# A nanobody against a probable molybdenum cofactor guanylyltransferase

Glycine-rich loops give a binder few side chains to hold and leave backbone exposed. The site considered here, on a probable molybdenum cofactor guanylyltransferase from an Acidimicrobiia bacterium, mixed such loops with leucines, prolines and charged residues. The problem was to cover the hydrophobic groups while giving nearby polar atoms suitable partners.

Target sequence: MQSPEWRPDGRVLGVVLAGGASTRMGSDKALIEMDGRPMIGHVTKALREVCTDLLIVGRDGELNGLPCIPDDHAGRLGPAAGVATALRVADGRAVLIVAVDQPFLRSETLRKLVVEPQTTVPRDQVLQIACALYSADASEPISEAVERGLPLWKAIRDTARIVERDEWETWGEDGRSWFSVDTPEKLDEGLRRFR

Starting nanobody (VHH): EVQLVESGGGLVQPGGSLRLSCAASGGTFGDDRVGWFRQAPGKEREFVAAIRWSGGNPAYADSVKGRFTISADNSKNTAYLQMNSLKPEDTAVYYCAKDNDGDDYDWGQGTLVTVSS

Predicted starting complex, target first:
Amino acid sequence: MQSPEWRPDGRVLGVVLAGGASTRMGSDKALIEMDGRPMIGHVTKALREVCTDLLIVGRDGELNGLPCIPDDHAGRLGPAAGVATALRVADGRAVLIVAVDQPFLRSETLRKLVVEPQTTVPRDQVLQIACALYSADASEPISEAVERGLPLWKAIRDTARIVERDEWETWGEDGRSWFSVDTPEKLDEGLRRFR
Amino acid sequence: EVQLVESGGGLVQPGGSLRLSCAASGGTFGDDRVGWFRQAPGKEREFVAAIRWSGGNPAYADSVKGRFTISADNSKNTAYLQMNSLKPEDTAVYYCAKDNDGDDYDWGQGTLVTVSS
């Protein structure tokens, strides 16, 4: 008998940032396997526990059975551009942002990020802008920041709740949810630390 | 530390061309993006163009599409902005910028482009 399935309401769109040609030696980073599953599969599995609507920003077509939307600001600087695109497509919904290279992502952490209808960003030395909830009212300020080359935190400072280590540790989070695997060495490190 | 140095600005007549360079040092730039912003007197800074250091995925502001071309030479850690069909409205200080890990940018000091008869 399975545990009851936890599902968010329709006010949050789950978004995987998978922009750019991140291949090296002919490999697509999203499709690199960990424990017999591609990275995108680990990330979408965690997102599906929280969000019923999912999409991928930064690609065309479909990936891992999910629709992809090209980034409107394709080729612009930083992950803020992908967040801006996600908020525009969400059309009044909040967006729960994750990056495709974070395969140790915890659904329990994601549940804690969506409990309030407010932009919520963890800090682990730096802001984890690619593992965060963005409320719909952040859309215009973030787009303006992308246009002007301003830091993302300036766009959200008046409305965001920053979650510090002493709080997210109470969620059972140890930093794994935003641990990026962008090299084989980082994958090995993550497997040693978080298996 | 990362340093970005722009060059190639100057005075040019409307319809003319200039090529800006952004030489980068003090880091490894592989998959990172580099771009150009500009700021005209009394205006807010605005995006112009960006590209990966590897040379892929160029992006342009609508106001410069078809006239400006961004490129990068990873072997020289240098990005270029070829500006053709220049208009007086393109007069601005042009800044090179690069993402950094802290949701901020590294900036150059800027190079002035003046388009006037």
């Amino acid at each position: 008998m399975q545990s009851p399935e936890w599902r968010p309401d329709g006010r949050v769109l789950g978004v995987v940032l998978a922009g750019g040609a991140s291949t090296r030696m002919g490999s697509d980073k999203a499709l690199i396997e960990m424990d017999g599953r591609p990275m995108i599969g680990h990330v979408t599995k965690a997102l599906r526990e929280v969000c019923t609507d999912l999409l991928i920003v930064g690609r065309d077509g479909e990936l891992n059975g999910l629709p992809c939307i090209p980034d409107d600001h394709a080729g612009r600087l930083g992950p803020a551009a992908g967040v801006a695109t996600a908020l525009r497509v969400a059309d009044g919904r909040a967006v729960l942002i994750v990056a495709v290279d974070q395969p140790f992502l915890r659904s329990e952490t994601l549940r804690k990020l969506v409990v309030e209808p407010q932009t919520t960003v963890p800090r682990d030395q730096v802001l984890q802008i690619a593992c965060a909830l963005y409320s719909a009212d952040a859309s215009e300020p973030i787009s303006e920041a992308v246009e002007r080359g301003l830091p993302l935190w300036k766009a959200i400072r008046d409305t965001a709740r920053i979650v510090e280590r002493d709080e997210w540790e109470t969620w059972g989070e140890d930093g794994r949810s935003w641990f990026s695997v962008d090299t084989p060495e980082k994958l090995d490190e993550g497997l040693r630390r978080f298996r | 530390e990362v340093q970005l140095v722009e060059s190639g600005g100057g005075l040019v007549q409307p319809g003319g061309s200039l090529r800006l360079s952004c030489a980068a040092s003090g880091g490894t730039f592989g998959d990172d993006r580099v771009g150009w912003f500009r700021q005209a007197p009394g205006k807010e800074r605005e995006f112009v163009a960006a590209i990966r250091w590897s040379g892929g995925n160029p992006a342009y502001a609508d106001s410069v599409k078809g006239r400006f071309t961004i490129s990068a030479d990873n072997s020289k850690n240098t990005a270029y902005l070829q500006m053709n069909s220049l208009k007086p409205e393109d007069t601005a200080v042009y800044y090179c910028a690069k993402d950094n890990d802290g949701d901020d940018y590294d900036w150059g000091q800027g190079t002035l482009v003046t388009v006037s008869s």

Nothing was measured: all structures and outcomes below were computational predictions. Numbering runs sequentially along each chain and follows no antibody scheme.

In the starting model, the binder's F37, D99 and Y105 gathered around target L77. Binder R33 hydrogen-bonded to the backbone of target G75 and R76, and framework E44 formed a salt bridge with target R148. Each variant was built from and compared with the reference, meaning the best design so far. Mutations always refer to the binder.

## G102->D and Y105->W

When G102->D and Y105->W were introduced together into CDR3, predicted binding declined sharply. G102 had made no consistent contact, whereas Y105 had rested on target L77 and G149. The variant could not be placed reliably on the target, so there were no new contacts to interpret. Neither the added charge nor the larger ring could be blamed individually, and the starting design remained the reference.

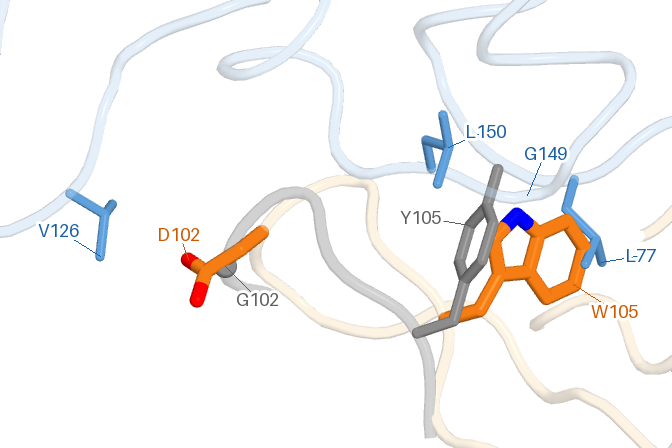
Y105->W and G102->D in superposed models near target L77, V126, G149 and L150, with old side chains gray, new ones orange and target residues blue. The close-ups each come from a single predicted structure, whose polar contacts are dashed; the description keeps to bonds found in a majority of the models.

## R52->S and A59->L

Swapping in R52->S and A59->L, both in CDR2, left a much weaker predicted binder. R52 had only grazed target G19, G20 and A21, while A59 had sat against G75. No dependable binding mode emerged. Serine may have lacked arginine's reach, or leucine may have crowded the target backbone, but this variant could not separate the two effects. The pair was discarded.

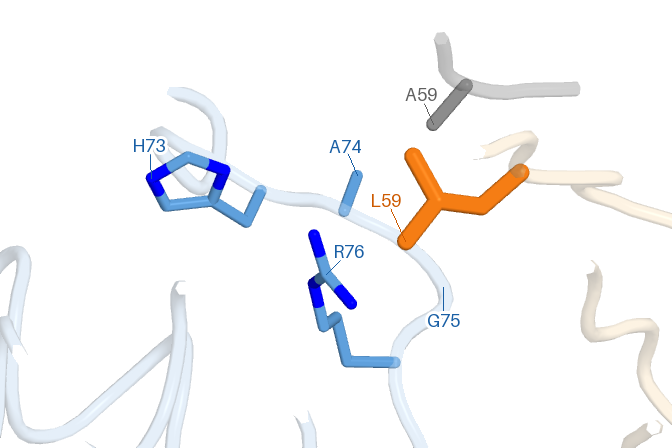
A59->L beside target H73, A74, G75 and R76.

## G35->R

In the model, G35->R appeared to make the nanobody far worse at binding. This CDR1 glycine had been in faint contact with target L77, and the variant had no well-defined pose. A long, charged side chain was probably hard to fit beside a leucine already surrounded by binder residues. Glycine was kept.

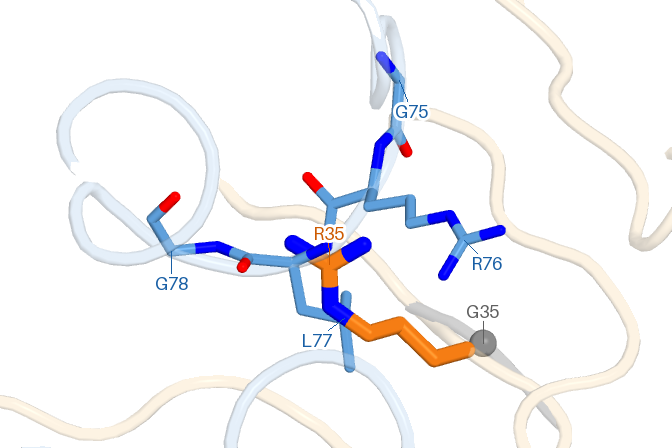
G35->R in superposed models, with target G75, R76, L77 and G78.

## A59->T

The variant with A59->T was predicted to underperform the reference by a wide margin. Alanine's contact with target G75 gave way to an uncertain pose. Threonine is only modestly larger, but it branches close to the backbone. Together with the leucine variant, this suggested that there was little room beyond a methyl group, and A59 stayed.

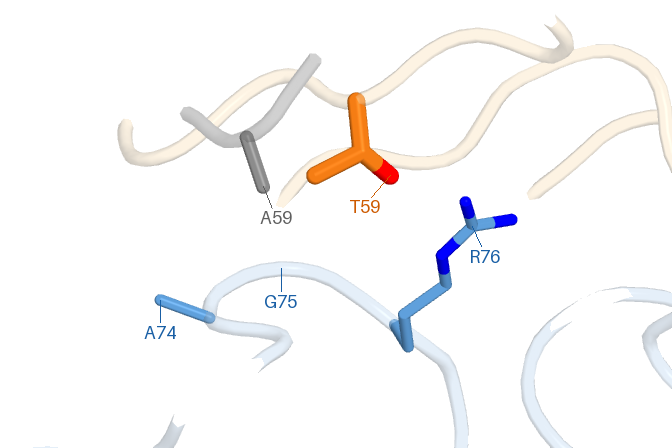
A59->T next to target A74, G75 and R76.

## D99->P and Y105->W

With D99->P and Y105->W in CDR3, the modelled complex seemed more tightly bound. Proline kept the contact with target L77 but gave up the aspartate's hydrogen bond to the G78 backbone. Where tyrosine had covered L77 and G149, tryptophan spread over L77, G78, L150 and P151 and hydrogen-bonded to the G149 backbone. Its broad ring and NH donor plausibly suited this mix of hydrophobic surface and exposed backbone.

Binder D103 and D104 also came to rest on target W153. In the framework, F37 and R45 lost their contacts with target R148, and E46 no longer sat close to the target's like-charged E147. Neither mutation was isolated, so the gain belonged to the pair, and this variant became the reference.

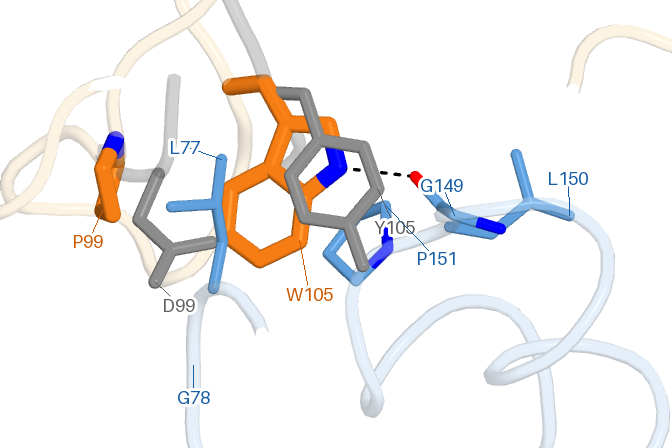
Y105->W and D99->P among target L77, G78, G149, L150 and P151.

## R33->Y

When R33->Y was introduced into CDR1, predicted binding fell steeply. The arginine had lain against target G75 and hydrogen-bonded to its backbone, whereas the tyrosine variant found no convincing pose. A rigid ring probably could not replace a flexible side chain so well suited to reaching backbone carbonyls. R33 was retained.

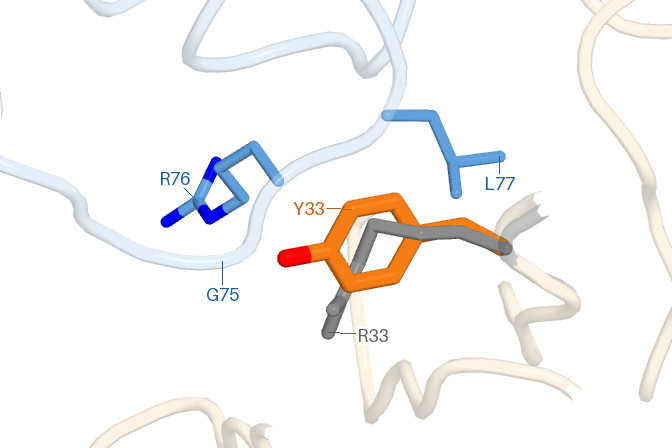
R33->Y in superposed models, alongside target G75, R76 and L77.

## P99->T

Swapping in P99->T left an about equally good binder, by prediction. Threonine touched target L77 just as proline had, which suggested that the proline ring was not essential. Binder D103 shifted from target W153 to P151 and the L152 backbone, D104 left W153, F37 left L77, and E46 again approached target E147. With no net gain from this rearrangement, P99 stayed in the reference.

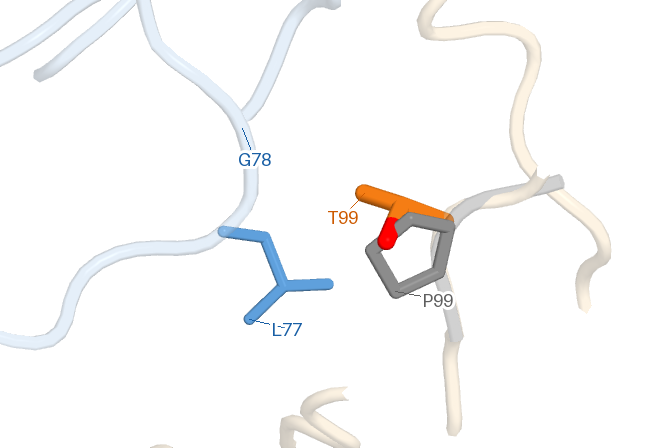
P99->T with target L77 and G78.

## G35->H

In the model, G35->H appeared to leave the nanobody much worse at binding. The glycine's marginal contact with target L77 was again replaced by an unresolved pose. Histidine is shorter than arginine and mostly neutral, so bulk was the likelier common problem. The mutation was dropped.

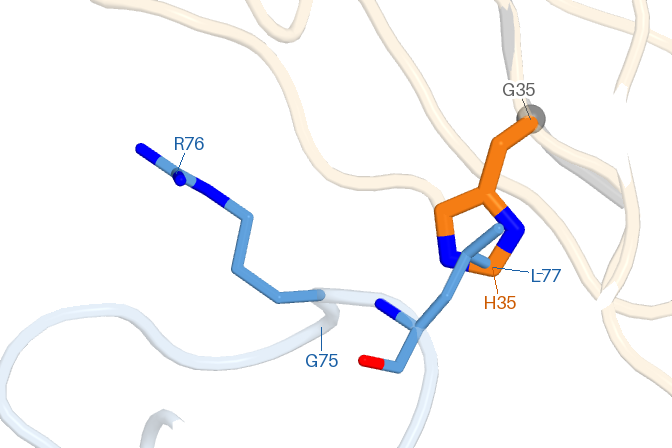
G35->H in superposed models, near target G75, R76 and L77.

## D101->L

The variant with D101->L was predicted to fall far short of the reference. This CDR3 aspartate had merely brushed target V126. Leucine might have seemed a natural partner for valine, yet the variant could not be positioned with confidence. So light a contact did not explain the loss, and D101 was kept.

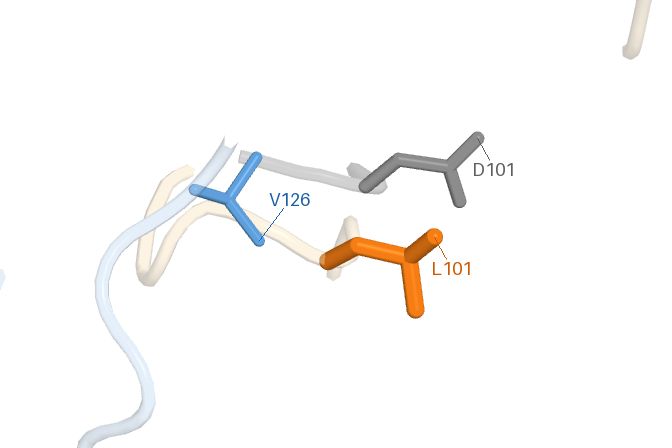
D101->L close to target V126.

## A50->N

With A50->N in CDR2, the predicted complex seemed far more loosely bound. Alanine had lightly touched target G75 and L77, and the asparagine variant had no reliable pose. A larger, polar amide may have lacked both room and hydrogen-bond partners beside the leucine. A50 remained.

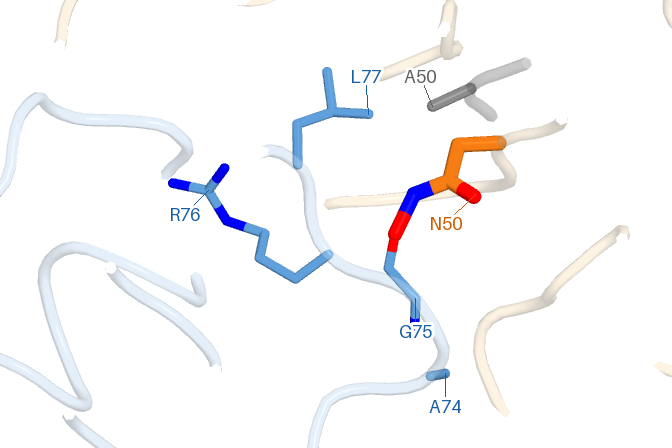
A50->N beside target A74, G75, R76 and L77.

## F29->P

When F29->P was introduced into CDR1, predicted binding improved. Neither residue made lasting contact with the target. Elsewhere, binder D103 gained a hydrogen bond to the target L152 backbone, and E44 stopped packing against target R148. Any benefit was presumably indirect, perhaps from proline restricting the shape of CDR1. This variant became the reference.

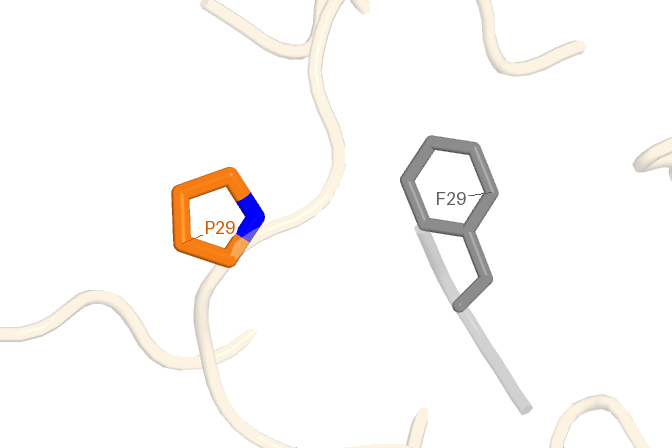
F29->P with the old binder superposed on the new pose, and no target residue near enough to be drawn.

## G102->D

Swapping in G102->D alone left a weaker predicted binder. Glycine had skimmed target V126 and W153. Aspartate pressed against V126, but neighbouring binder D103 lost its hydrogen bond to the target L152 backbone. A carboxylate is a poor partner for valine, and it may also have distorted an already acidic stretch of CDR3. G102 was kept.

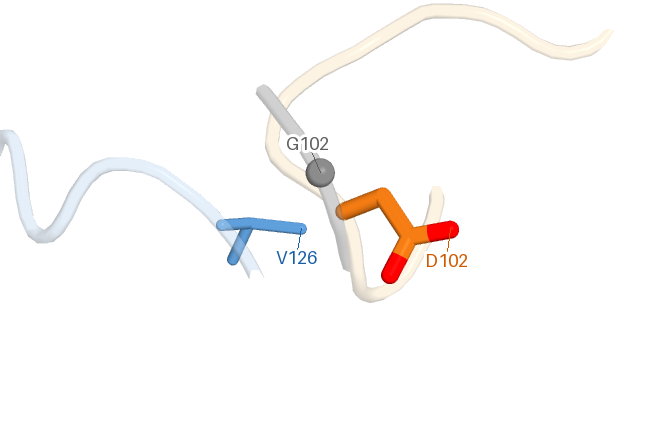
G102->D against target V126.

## D104->E

In the model, D104->E appeared to make the nanobody worse at binding. Both CDR3 residues lay against target W153, and the longer glutamate added a hydrogen bond to it. The contacts therefore did not account for the decline, although extra side-chain flexibility might have cost more than the bond returned. D104 stayed.

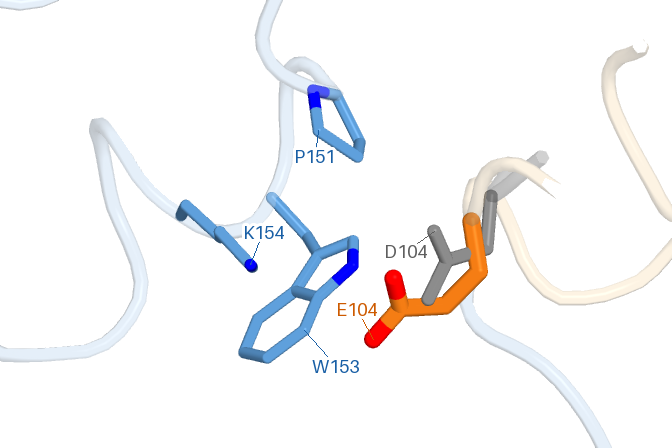
D104->E near target P151, W153 and K154.

## D101->R

The variant with D101->R was predicted to underperform the reference. Arginine grazed target V126 just as aspartate had, but binder D103 lost its hydrogen bonds to the backbone of target L152 and W153. Since leucine had also fared poorly, D101 may have served mainly to hold CDR3 in shape. It was retained.

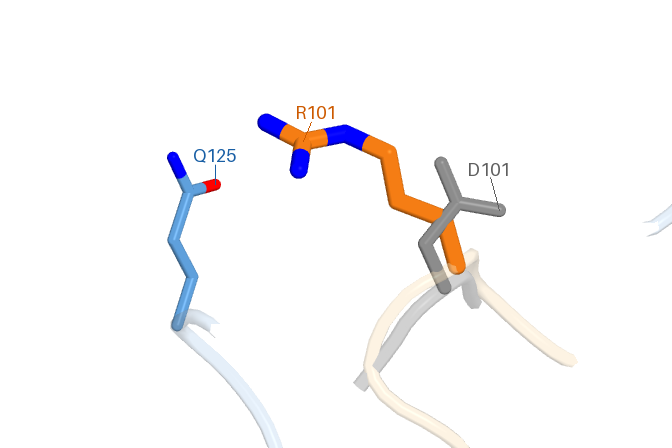
D101->R beside target Q125.

## G30->S

With G30->S in CDR1, the modelled complex seemed more tightly bound. Glycine had faintly touched target R24, while serine made no persistent contact. Elsewhere, binder F47 settled against target G149, and binder N57 against target A74. Serine allows fewer backbone conformations than glycine, so it may have helped indirectly by steadying the loop. This variant became the reference.

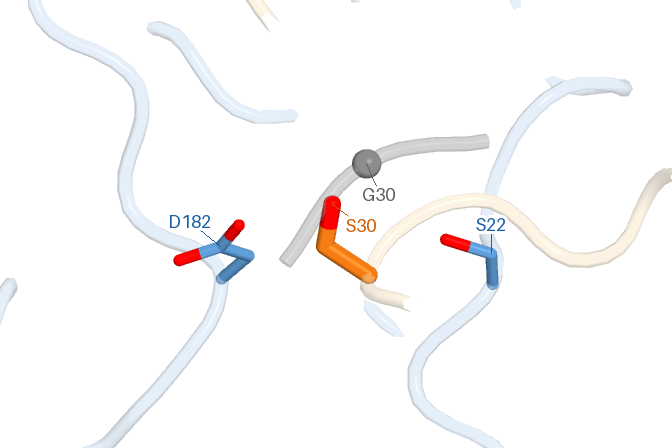
G30->S with the old binder superposed on the new pose, near target S22 and D182.

## T28->S

When T28->S was introduced into CDR1, predicted binding declined. Threonine had rested on target R24, and serine lost that contact, probably for want of the methyl group. New packing of binder R33 against target G75 and R76 apparently did not compensate. T28 was kept.

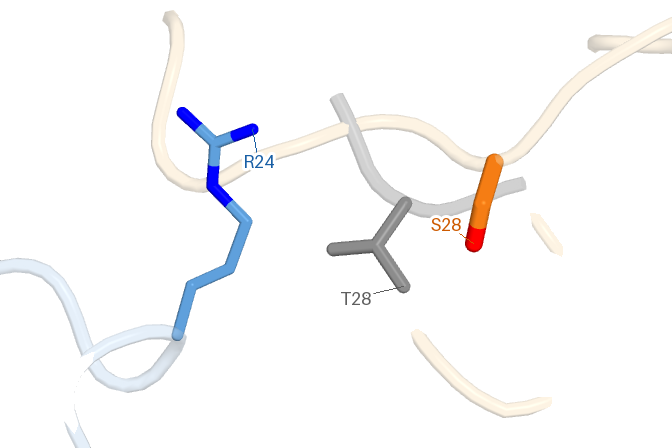
T28->S next to target R24.

## The best design

The best design carried F29->P, G30->S, D99->P and Y105->W. It was predicted to bind far better than the starting nanobody, with a confidently modelled interface.

Final sequence: EVQLVESGGGLVQPGGSLRLSCAASGGTPSDDRVGWFRQAPGKEREFVAAIRWSGGNPAYADSVKGRFTISADNSKNTAYLQMNSLKPEDTAVYYCAKPNDGDDWDWGQGTLVTVSS

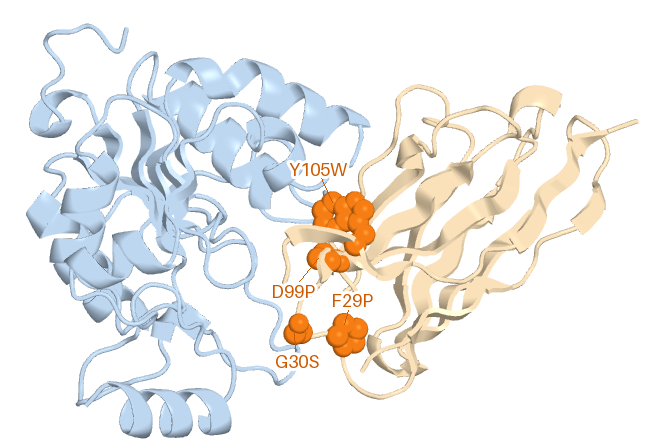
The whole final complex, with the target pale blue, the binder pale orange and side chains that differ from the start as orange spheres.

## What the predictions favored

The predictions favored hydrophobic cover for target L77, supplied by binder F37, P99 and W105. The tryptophan, introduced only in pairs, also spanned target G149 to P151, while threonine served about as well as proline at binder position 99. Exposed target backbone suited polar partners: binder R33 for R76 and G78, R52 for G19, and D103 for L152 and W153. At the edges, binder E44 paired with target R148, and T28, D32, W53, N74 and N77 surrounded target R24.

The models disfavored added bulk at binder G35, A50 and A59, an aromatic replacement for R33, and trimming T28. They preferred the original D101, G102 and D104 to every alternative tried, even one that added a hydrogen bond. They also favored proline at 29 and serine at 30, which suggested that loop shape mattered even where side chains did not touch the target.